# A nanobody against a winged helix-turn-helix domain

The surface covered by this nanobody was a stretch of helices, bordered by the target's N-terminus on one side and a loop carrying an acidic residue on the other. The target was a winged helix-turn-helix domain-containing protein from Gammaproteobacteria.

Target sequence: MVEQYWVGDFFVDLSRNQISHQGECQTLAPKALAVLTCLAQNQGKVISLDTLLDTVWPDTVVSPNTLQRSIAQLRKALGDDGKVQGYIQTHAKKGYSLECEVRWGSKRAS

Starting nanobody: QVQLQESGGGLVQPGGSLRLSCAASGTRIRGGLWGWYRQAPGKERELVASILFRDNTHYAESVEGRFTISRDNVKNTLYLQMNSLKPEDTAMYYCRDYVNDSWGQGTQVTVSS

Predicted structure:
Amino acid sequence: MVEQYWVGDFFVDLSRNQISHQGECQTLAPKALAVLTCLAQNQGKVISLDTLLDTVWPDTVVSPNTLQRSIAQLRKALGDDGKVQGYIQTHAKKGYSLECEVRWGSKRAS
Amino acid sequence: QVQLQESGGGLVQPGGSLRLSCAASGTRIRGGLWGWYRQAPGKERELVASILFRDNTHYAESVEGRFTISRDNVKNTLYLQMNSLKPEDTAMYYCRDYVNDSWGQGTQVTVSS
């Protein structure tokens, strides 16, 4: 079922607002997980700031800081320490991309 | 404040069809991630169908080919078209807004001869 998917070794469960890795779970804001889901649906593609804002916050005026906070929460949850290229990449003046294999559903494919 | 109201359930014979509706207020259908769940007596609530951004849809194996999830952004309503209904589809059906973590109150579907 698509309410669950894998980003690399991280398990995302939209029904519980959780990301899990190696038995540890973190609860994230639902809007942050919506941002991750948008990036996952477009794995490998650069999605503009305006597109992300319109997709996740339609009919609402929000600042770029709102999106930046969601990205920061996601990076922390995905183990991105900022020293090495993480799963979510910033493309200056363009947007964000998810540079990781995405597998939809609860089963790990091998 | 998000409110979800399901309707369209009822009693139907095997092989029949029903269309469920979930009217949303306080949120926009277009901007959300949505699912239909069902719960039969004595069973756990299970995901039946989901719809992601850009109308990417996904279905439980038990209903694939028979059920269709869709949305109407103008009417702000989520739908579940259920065809070729079977007795095992008998359950209370719920819509869910994942982004706002909200559920409807449910609508009963009963399939019996």

Residues are numbered sequentially along each chain, not by an antibody scheme, and belong to the binder unless marked as the target's. All structures and binding outcomes here were computed, and none was measured.

At the outset, CDR1 reached target Asp54 and Asp59 with arginines. CDR2 laid Leu52 and Phe53 against the surface around target Gln41, while CDR3 and part of the framework met target Glu3 and its neighbours. A script chose the mutations, and each design was compared with the best so far, which we will call the parent sequence.

## The flanks of target Glu3 and Gln41

With p.Leu52Ile and p.Tyr98Phe, engagement with the target was predicted to be severely impaired. Leu52 in CDR2 had nestled against target Val2, Gln41 and Trp104, and Tyr98 in CDR3 had hydrogen-bonded to target Glu3. Isoleucine branches closer to the backbone and phenylalanine lacks the hydroxyl, so either could have mattered. The variant had no reliable binding position to inspect.

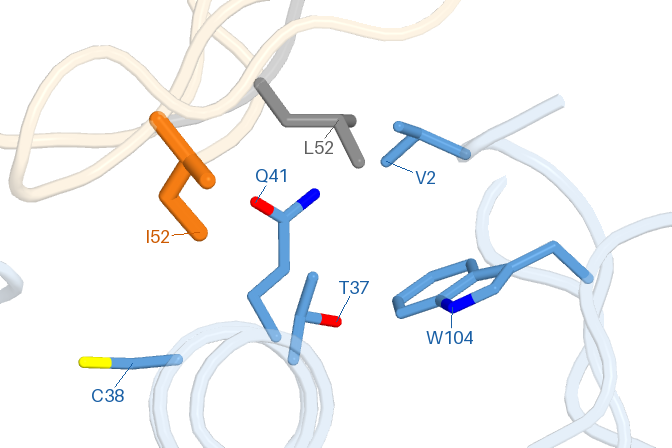
The p.Leu52Ile site near target Val2, Gln41 and Trp104, with the old side chain gray, the new one orange and target residues blue. Only one of the repeated predictions is pictured each time, with dashes for its possible hydrogen bonds; only those that persist from model to model count as bonds in the text.

When p.Arg28Lys, p.Arg54Lys and p.Tyr98Leu were made, binding was expected to be far poorer, and the complex could not be modelled with confidence. Arg28 had formed a salt bridge with target Asp59, whereas Arg54 had only grazed the target. Lysine preserved their charges, so the loss of Tyr98's ring and hydroxyl was a plausible but unproven cause.

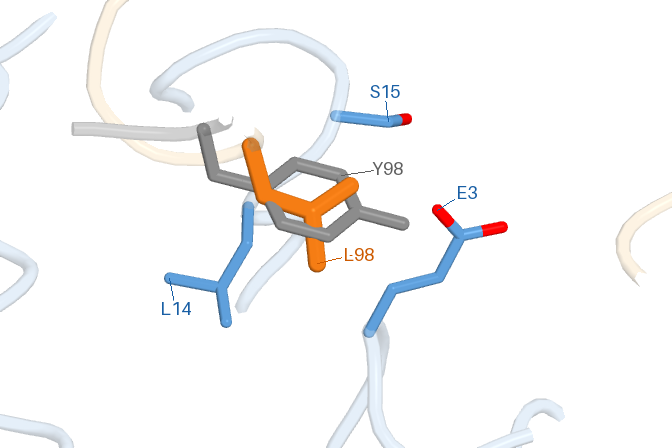
The p.Tyr98Leu site with target Glu3, Leu14 and Ser15.

## The charged rim beside CDR1 and CDR3

For p.Arg30Asn with p.Val99Lys, the model expected binding to fall steeply. Arg30 had paired with target Asp54 and Asp59, and Val99 had rested against target Lys31. No dependable arrangement emerged. The design removed salt bridges and also put a lysine beside a lysine, which may have been repulsive.

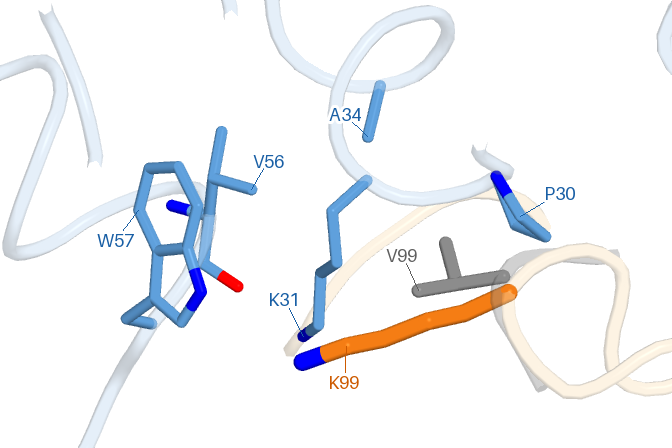
The p.Val99Lys mutation overlaid on the parent's pose, near target Pro30, Lys31 and Ala34.

The p.Arg28Glu, p.Arg30Pro and p.Arg96Lys substitutions together enhanced predicted affinity, and this design became the parent sequence. The contacts hardly explain why. The CDR1 salt bridges vanished, Glu28 sat near the like charge of target Asp59, and Lys96 lost the arginine's hold on target Ser15. Tyr37 and Tyr98 also lost their hydrogen bonds to target Glu3. In return, Ile29 settled against target Pro58, which the new proline brushed. Proline may have stiffened CDR1 helpfully, but no single mutation could be credited.

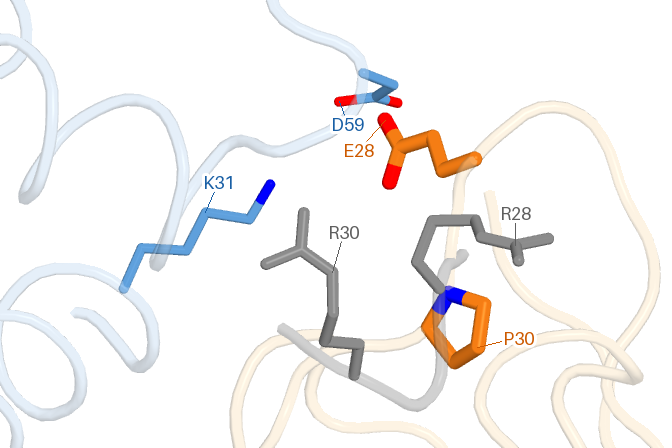
The p.Arg30Pro and p.Arg28Glu sites near target Lys31 and Asp59, with the old binder overlaid on the new pose.

Once the binder took on p.Asn100Phe, its modelled engagement was greatly impaired. Asn100 in CDR3 had only skimmed target Lys31, yet the variant could not be placed reliably. A bulky, nonpolar ring may have crowded this polar edge or disturbed the loop.

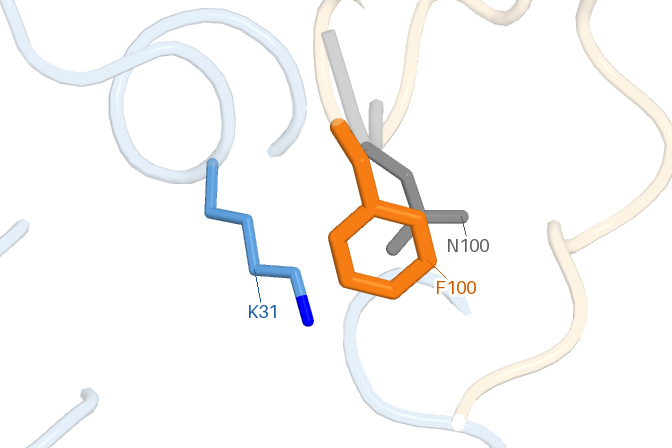
The p.Asn100Phe mutation overlaid on the parent's pose, beside target Lys31.

With p.Pro30Arg, p.Leu52Phe and p.Arg54Lys, binding was likely to be much poorer, and the docking became uncertain. Besides undoing the proline, this design enlarged Leu52 where it met target Val2 and Trp104. By now Arg54 was hydrogen-bonding to target Asn42 and the backbone of target Gln41, an arrangement that lysine, with fewer donors, might not reproduce.

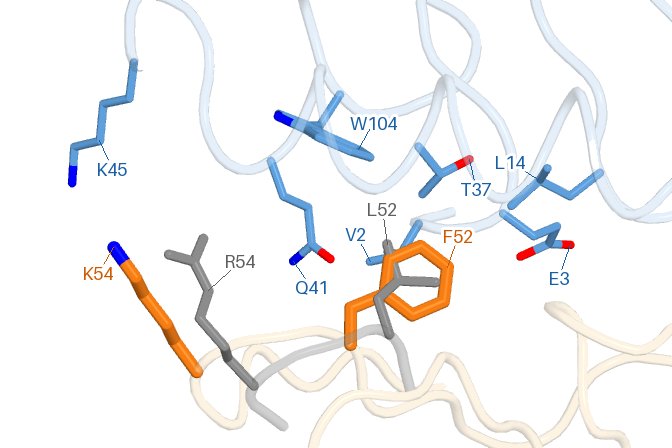
The p.Leu52Phe and p.Arg54Lys sites with target Val2, Gln41 and Trp104.

For p.Glu28Arg with p.Pro30Arg, the model expected binding to fall. Arg28 regained its salt bridge to target Asp59, and Tyr98 its hydrogen bond to target Glu3. However, Arg30 only grazed target Asp54 and Pro58, and Ile29 came away from target Pro58. Since Lys96 stayed, this comparison favored Glu28 and Pro30 as a pair, perhaps because loop shape mattered more than an exposed salt bridge.

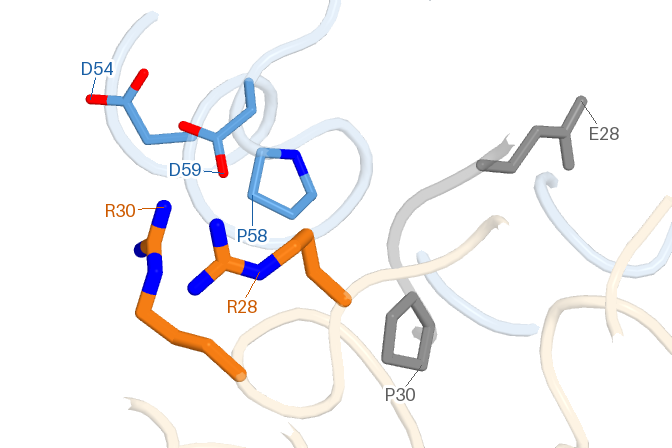
The p.Glu28Arg and p.Pro30Arg sites near target Asp54, Pro58 and Asp59, with the old binder overlaid on the new pose.

## CDR2 and CDR3 across the central face

The p.Ser50Gly, p.Tyr59Phe and p.Asp101Trp substitutions sharply reduced predicted affinity, leaving no credible complex. Ser50 and Tyr59 had lightly touched the target's N-terminus, and Asp101 had lain against target Pro30. Tryptophan may have been too large there, or glycine may have loosened the base of CDR2.

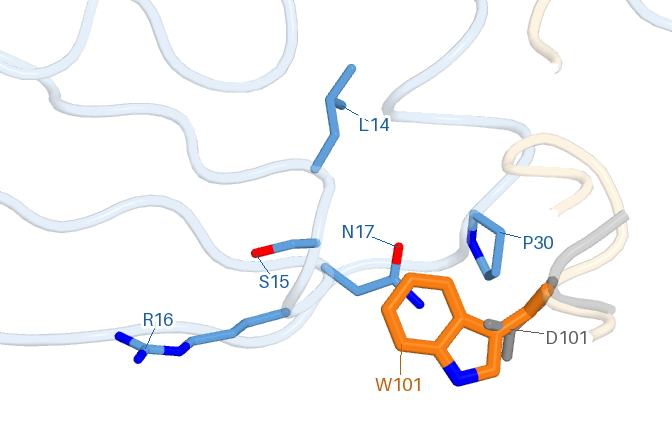
The p.Asp101Trp site with target Ser15, Asn17 and Pro30.

When the binder took on p.Phe53Tyr, its engagement was predicted to be preserved. Like phenylalanine, tyrosine lay against target Cys38, Gln41 and Thr55 and kept the backbone hydrogen bond to target Gln41, though contact with target Thr37 dropped away. The hydroxyl seemed tolerated without adding anything, and the parent sequence kept Phe53.

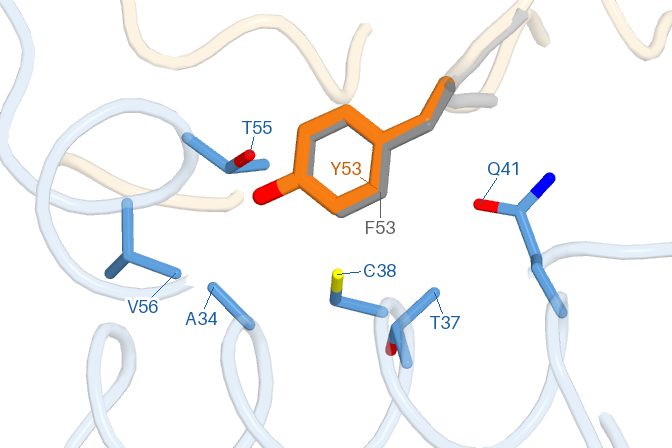
The p.Phe53Tyr site with target Thr37, Cys38, Gln41 and Thr55.

With p.Ser50Thr, binding was expected to be better, and the mutation was carried forward. Threonine, like serine, made only glancing contact with target Val2 and Glu3. The difference appeared nearby, where Tyr37 and Tyr98 both regained hydrogen bonds to target Glu3. The added methyl group may have firmed up the local packing and helped align those tyrosines.

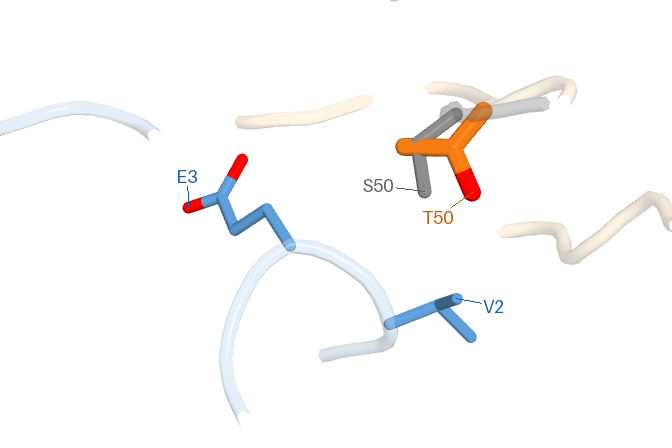
The p.Ser50Thr site beside target Val2 and Glu3.

For p.Tyr98Arg, the model expected binding to fall a long way. Tyrosine had offered its hydroxyl to target Glu3 while leaning on target Leu14. Arginine could in principle pair with glutamate, but no convincing binding mode appeared. The site seemed to need the shape and polarity of tyrosine more than an opposite charge.

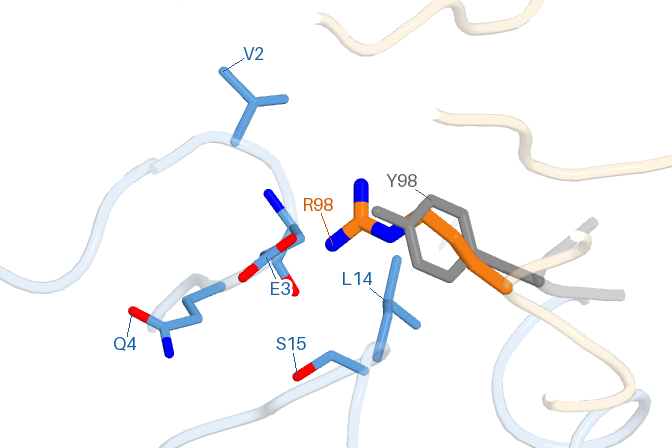
The p.Tyr98Arg mutation overlaid on the parent's pose, near target Glu3, Leu14 and Ser15.

The p.Thr27His and p.Asp101Met substitutions greatly reduced computed affinity. Position 27 made no lasting contact before or after. Met101 lay against target Asn17, whereas aspartate had met target Pro30. Lys96 gained a hydrogen bond to the backbone of target Ser15, but Leu52 lost touch with target Val2. These shifts suggested a displaced binder, without fully explaining so large a drop.

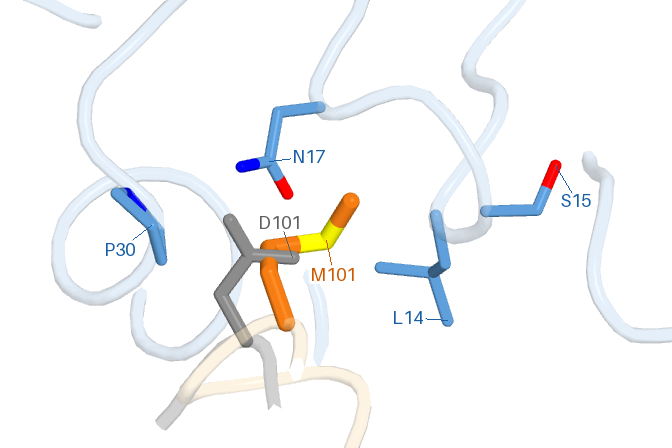
The p.Asp101Met site with target Ser15, Asn17 and Pro30.

With p.Phe53Pro, the binder's predicted engagement was badly impaired, and its position became unreliable. Proline removed the ring that had covered target Cys38, Gln41 and Thr55. It also restricts the backbone and lacks an amide hydrogen, so it may have disrupted the backbone bond to target Gln41.

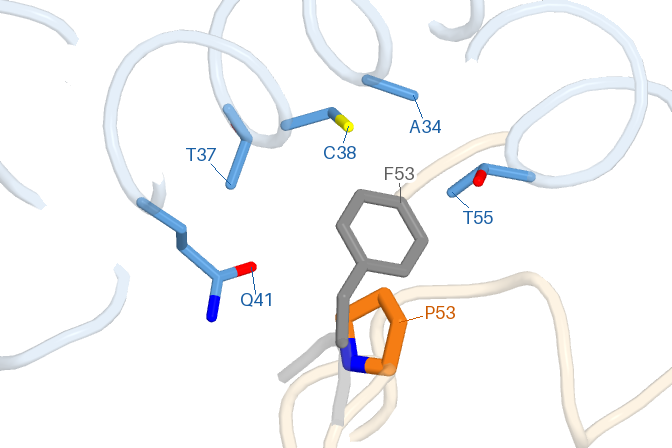
The p.Phe53Pro mutation overlaid on the parent's pose, near target Cys38, Gln41 and Thr55.

When p.Phe53Ile and p.Tyr98Phe were made, binding was likely to be far poorer. Isoleucine offered no flat ring to the patch around target Cys38, and Phe98 had no hydroxyl for target Glu3. Without a trustworthy complex, the two effects could not be separated.

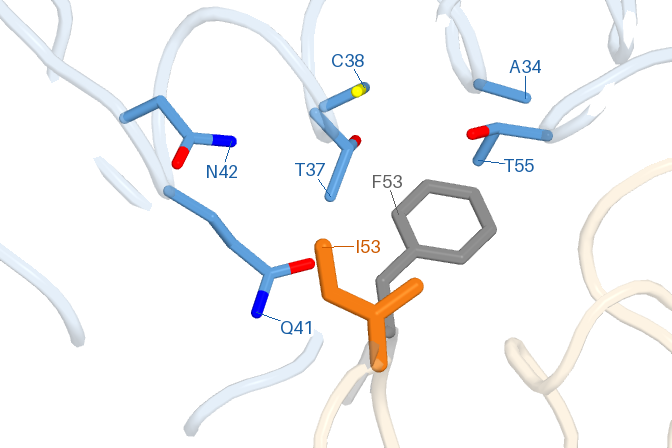
The p.Phe53Ile mutation overlaid on the parent's pose, near target Cys38, Gln41 and Thr55.

## The helix around target Ala34 and its neighbours

For p.Ile29His with p.Val99Ala, the model expected binding to rise, and both entered the parent sequence. Ile29 had rested against target Pro58 and Asp59, while histidine kept only the latter contact. Val99 had pressed against target Lys31 and Ala34, whereas alanine merely brushed them and target Pro30. A polar ring may have suited the aspartate, or a smaller residue may have eased the fit against the helix.

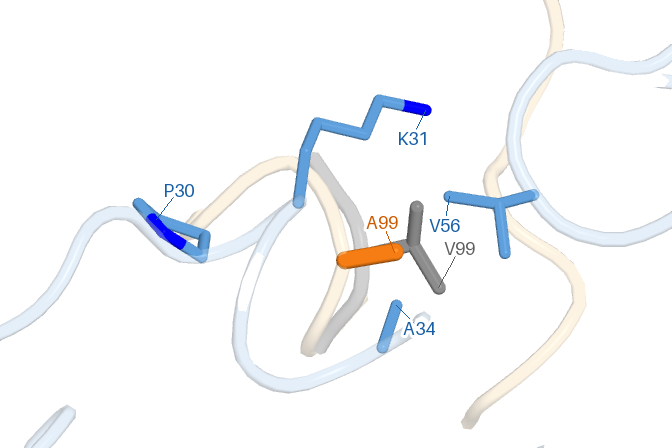
The p.Val99Ala site with target Pro30, Lys31 and Ala34.

The p.Leu33Tyr, p.Phe53Leu and p.Ala99Tyr substitutions markedly reduced predicted affinity, and no well-defined complex remained. Leu33 in CDR1 had fitted against target Ala34 and Thr37, with Ala99 close to the same helix. Tyrosines may have overfilled that space, while Leu53 gave up the aromatic face beside it.

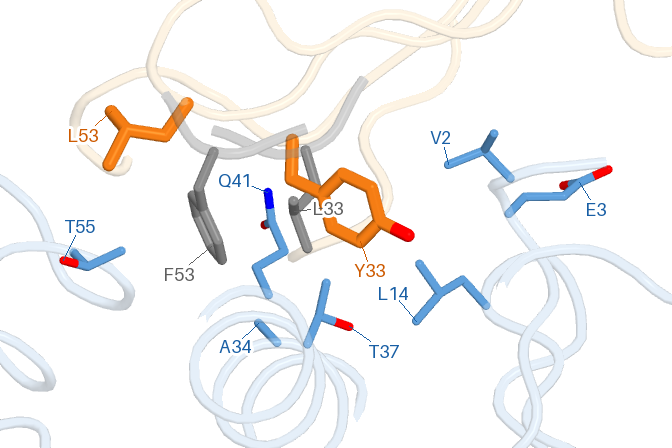
The p.Phe53Leu and p.Leu33Tyr mutations overlaid on the parent's pose, near target Ala34, Thr37 and Gln41.

When the binder took on p.Phe53Met, p.Asn56Phe and p.Ala99Lys, its engagement was expected to be severely impaired, with no secure placement. A flexible chain replaced the ring over target Cys38, and a large ring replaced an asparagine that had skimmed target Gln41. Lysine was again introduced near target Lys31. Any of these could have contributed.

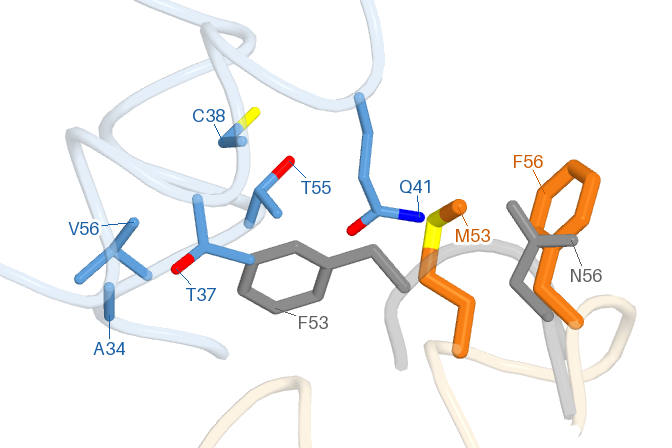
The p.Phe53Met and p.Asn56Phe mutations overlaid on the parent's pose, near target Cys38, Gln41 and Thr55.

With p.His29Ser, p.Leu33Ala and p.Arg54Met, predicted binding was much poorer, and the binder's position was in doubt. The smaller side chains probably gave up contact with target Asp59 at position 29 and with target Ala34 and Thr37 at position 33. Methionine could not replace Arg54's hydrogen bonds to target Gln41 and Asn42.

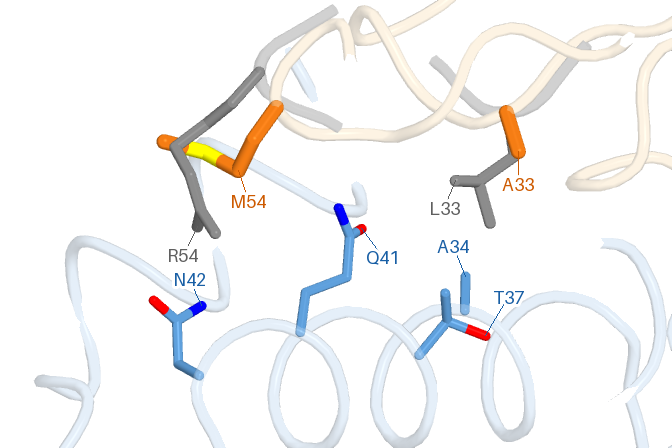
The p.Leu33Ala and p.Arg54Met mutations overlaid on the parent's pose, near target Ala34, Thr37, Gln41 and Asn42.

For p.Gly31Ile with p.Tyr98Ser, the model expected binding to fall sharply and found no clear fit. Gly31 had passed close to target Lys31 and Thr55, where a branched side chain might not fit. Serine kept a hydroxyl, but was probably too short to reach target Glu3 or cover target Leu14 and Ser15.

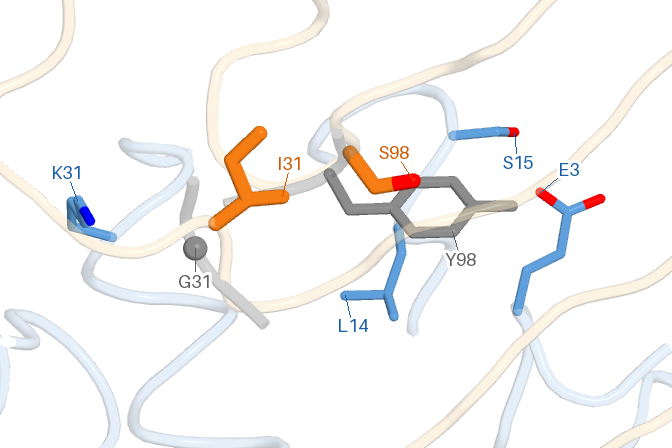
The p.Tyr98Ser and p.Gly31Ile mutations overlaid on the parent's pose, near target Glu3, Leu14, Ser15 and Lys31.

## The interface as a whole

The best design carried p.Arg28Glu, p.Ile29His, p.Arg30Pro, p.Ser50Thr, p.Arg96Lys and p.Val99Ala. It was predicted to bind far better than the starting nanobody, with a confidently modelled interface.

Final sequence: QVQLQESGGGLVQPGGSLRLSCAASGTEHPGGLWGWYRQAPGKERELVATILFRDNTHYAESVEGRFTISRDNVKNTLYLQMNSLKPEDTAMYYCKDYANDSWGQGTQVTVSS

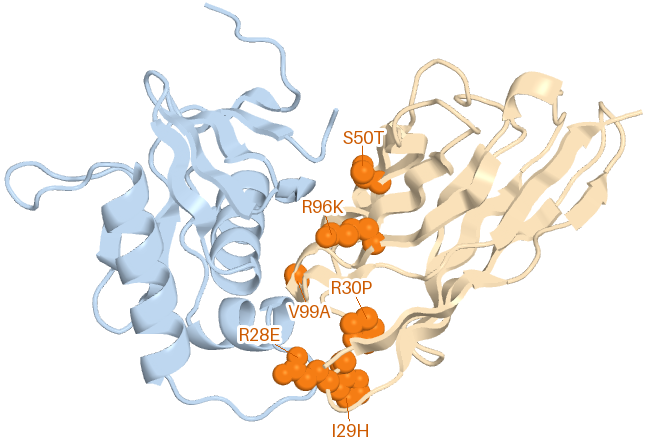
The whole final complex, with the target pale blue, the binder pale orange and the side chains that differ from the start as orange spheres.

So what did this target want? The predictions favored an aromatic ring at binder position 53, either phenylalanine or tyrosine, over target Cys38, Gln41 and Thr55. They favored tyrosine at 98, hydrogen-bonding to target Glu3 alongside framework Tyr37, with threonine at 50 nearby. Leucines at 33 and 52, supported by Leu47 and His58, supplied further packing. Arg54 hydrogen-bonded to target Gln41 and Asn42, and Asp101 to target Asn17. Many of these positions were changed only in combination or not at all, so their individual importance remained uncertain.

At the rim, the predictions favored Glu28 with Pro30 over arginines, and His29 together with a small residue at 99. They argued against proline at 53, arginine at 98 and phenylalanine at 100, and less directly against other nonaromatic residues at 53, any other loss of Tyr98, and bulk or positive charge near target Lys31.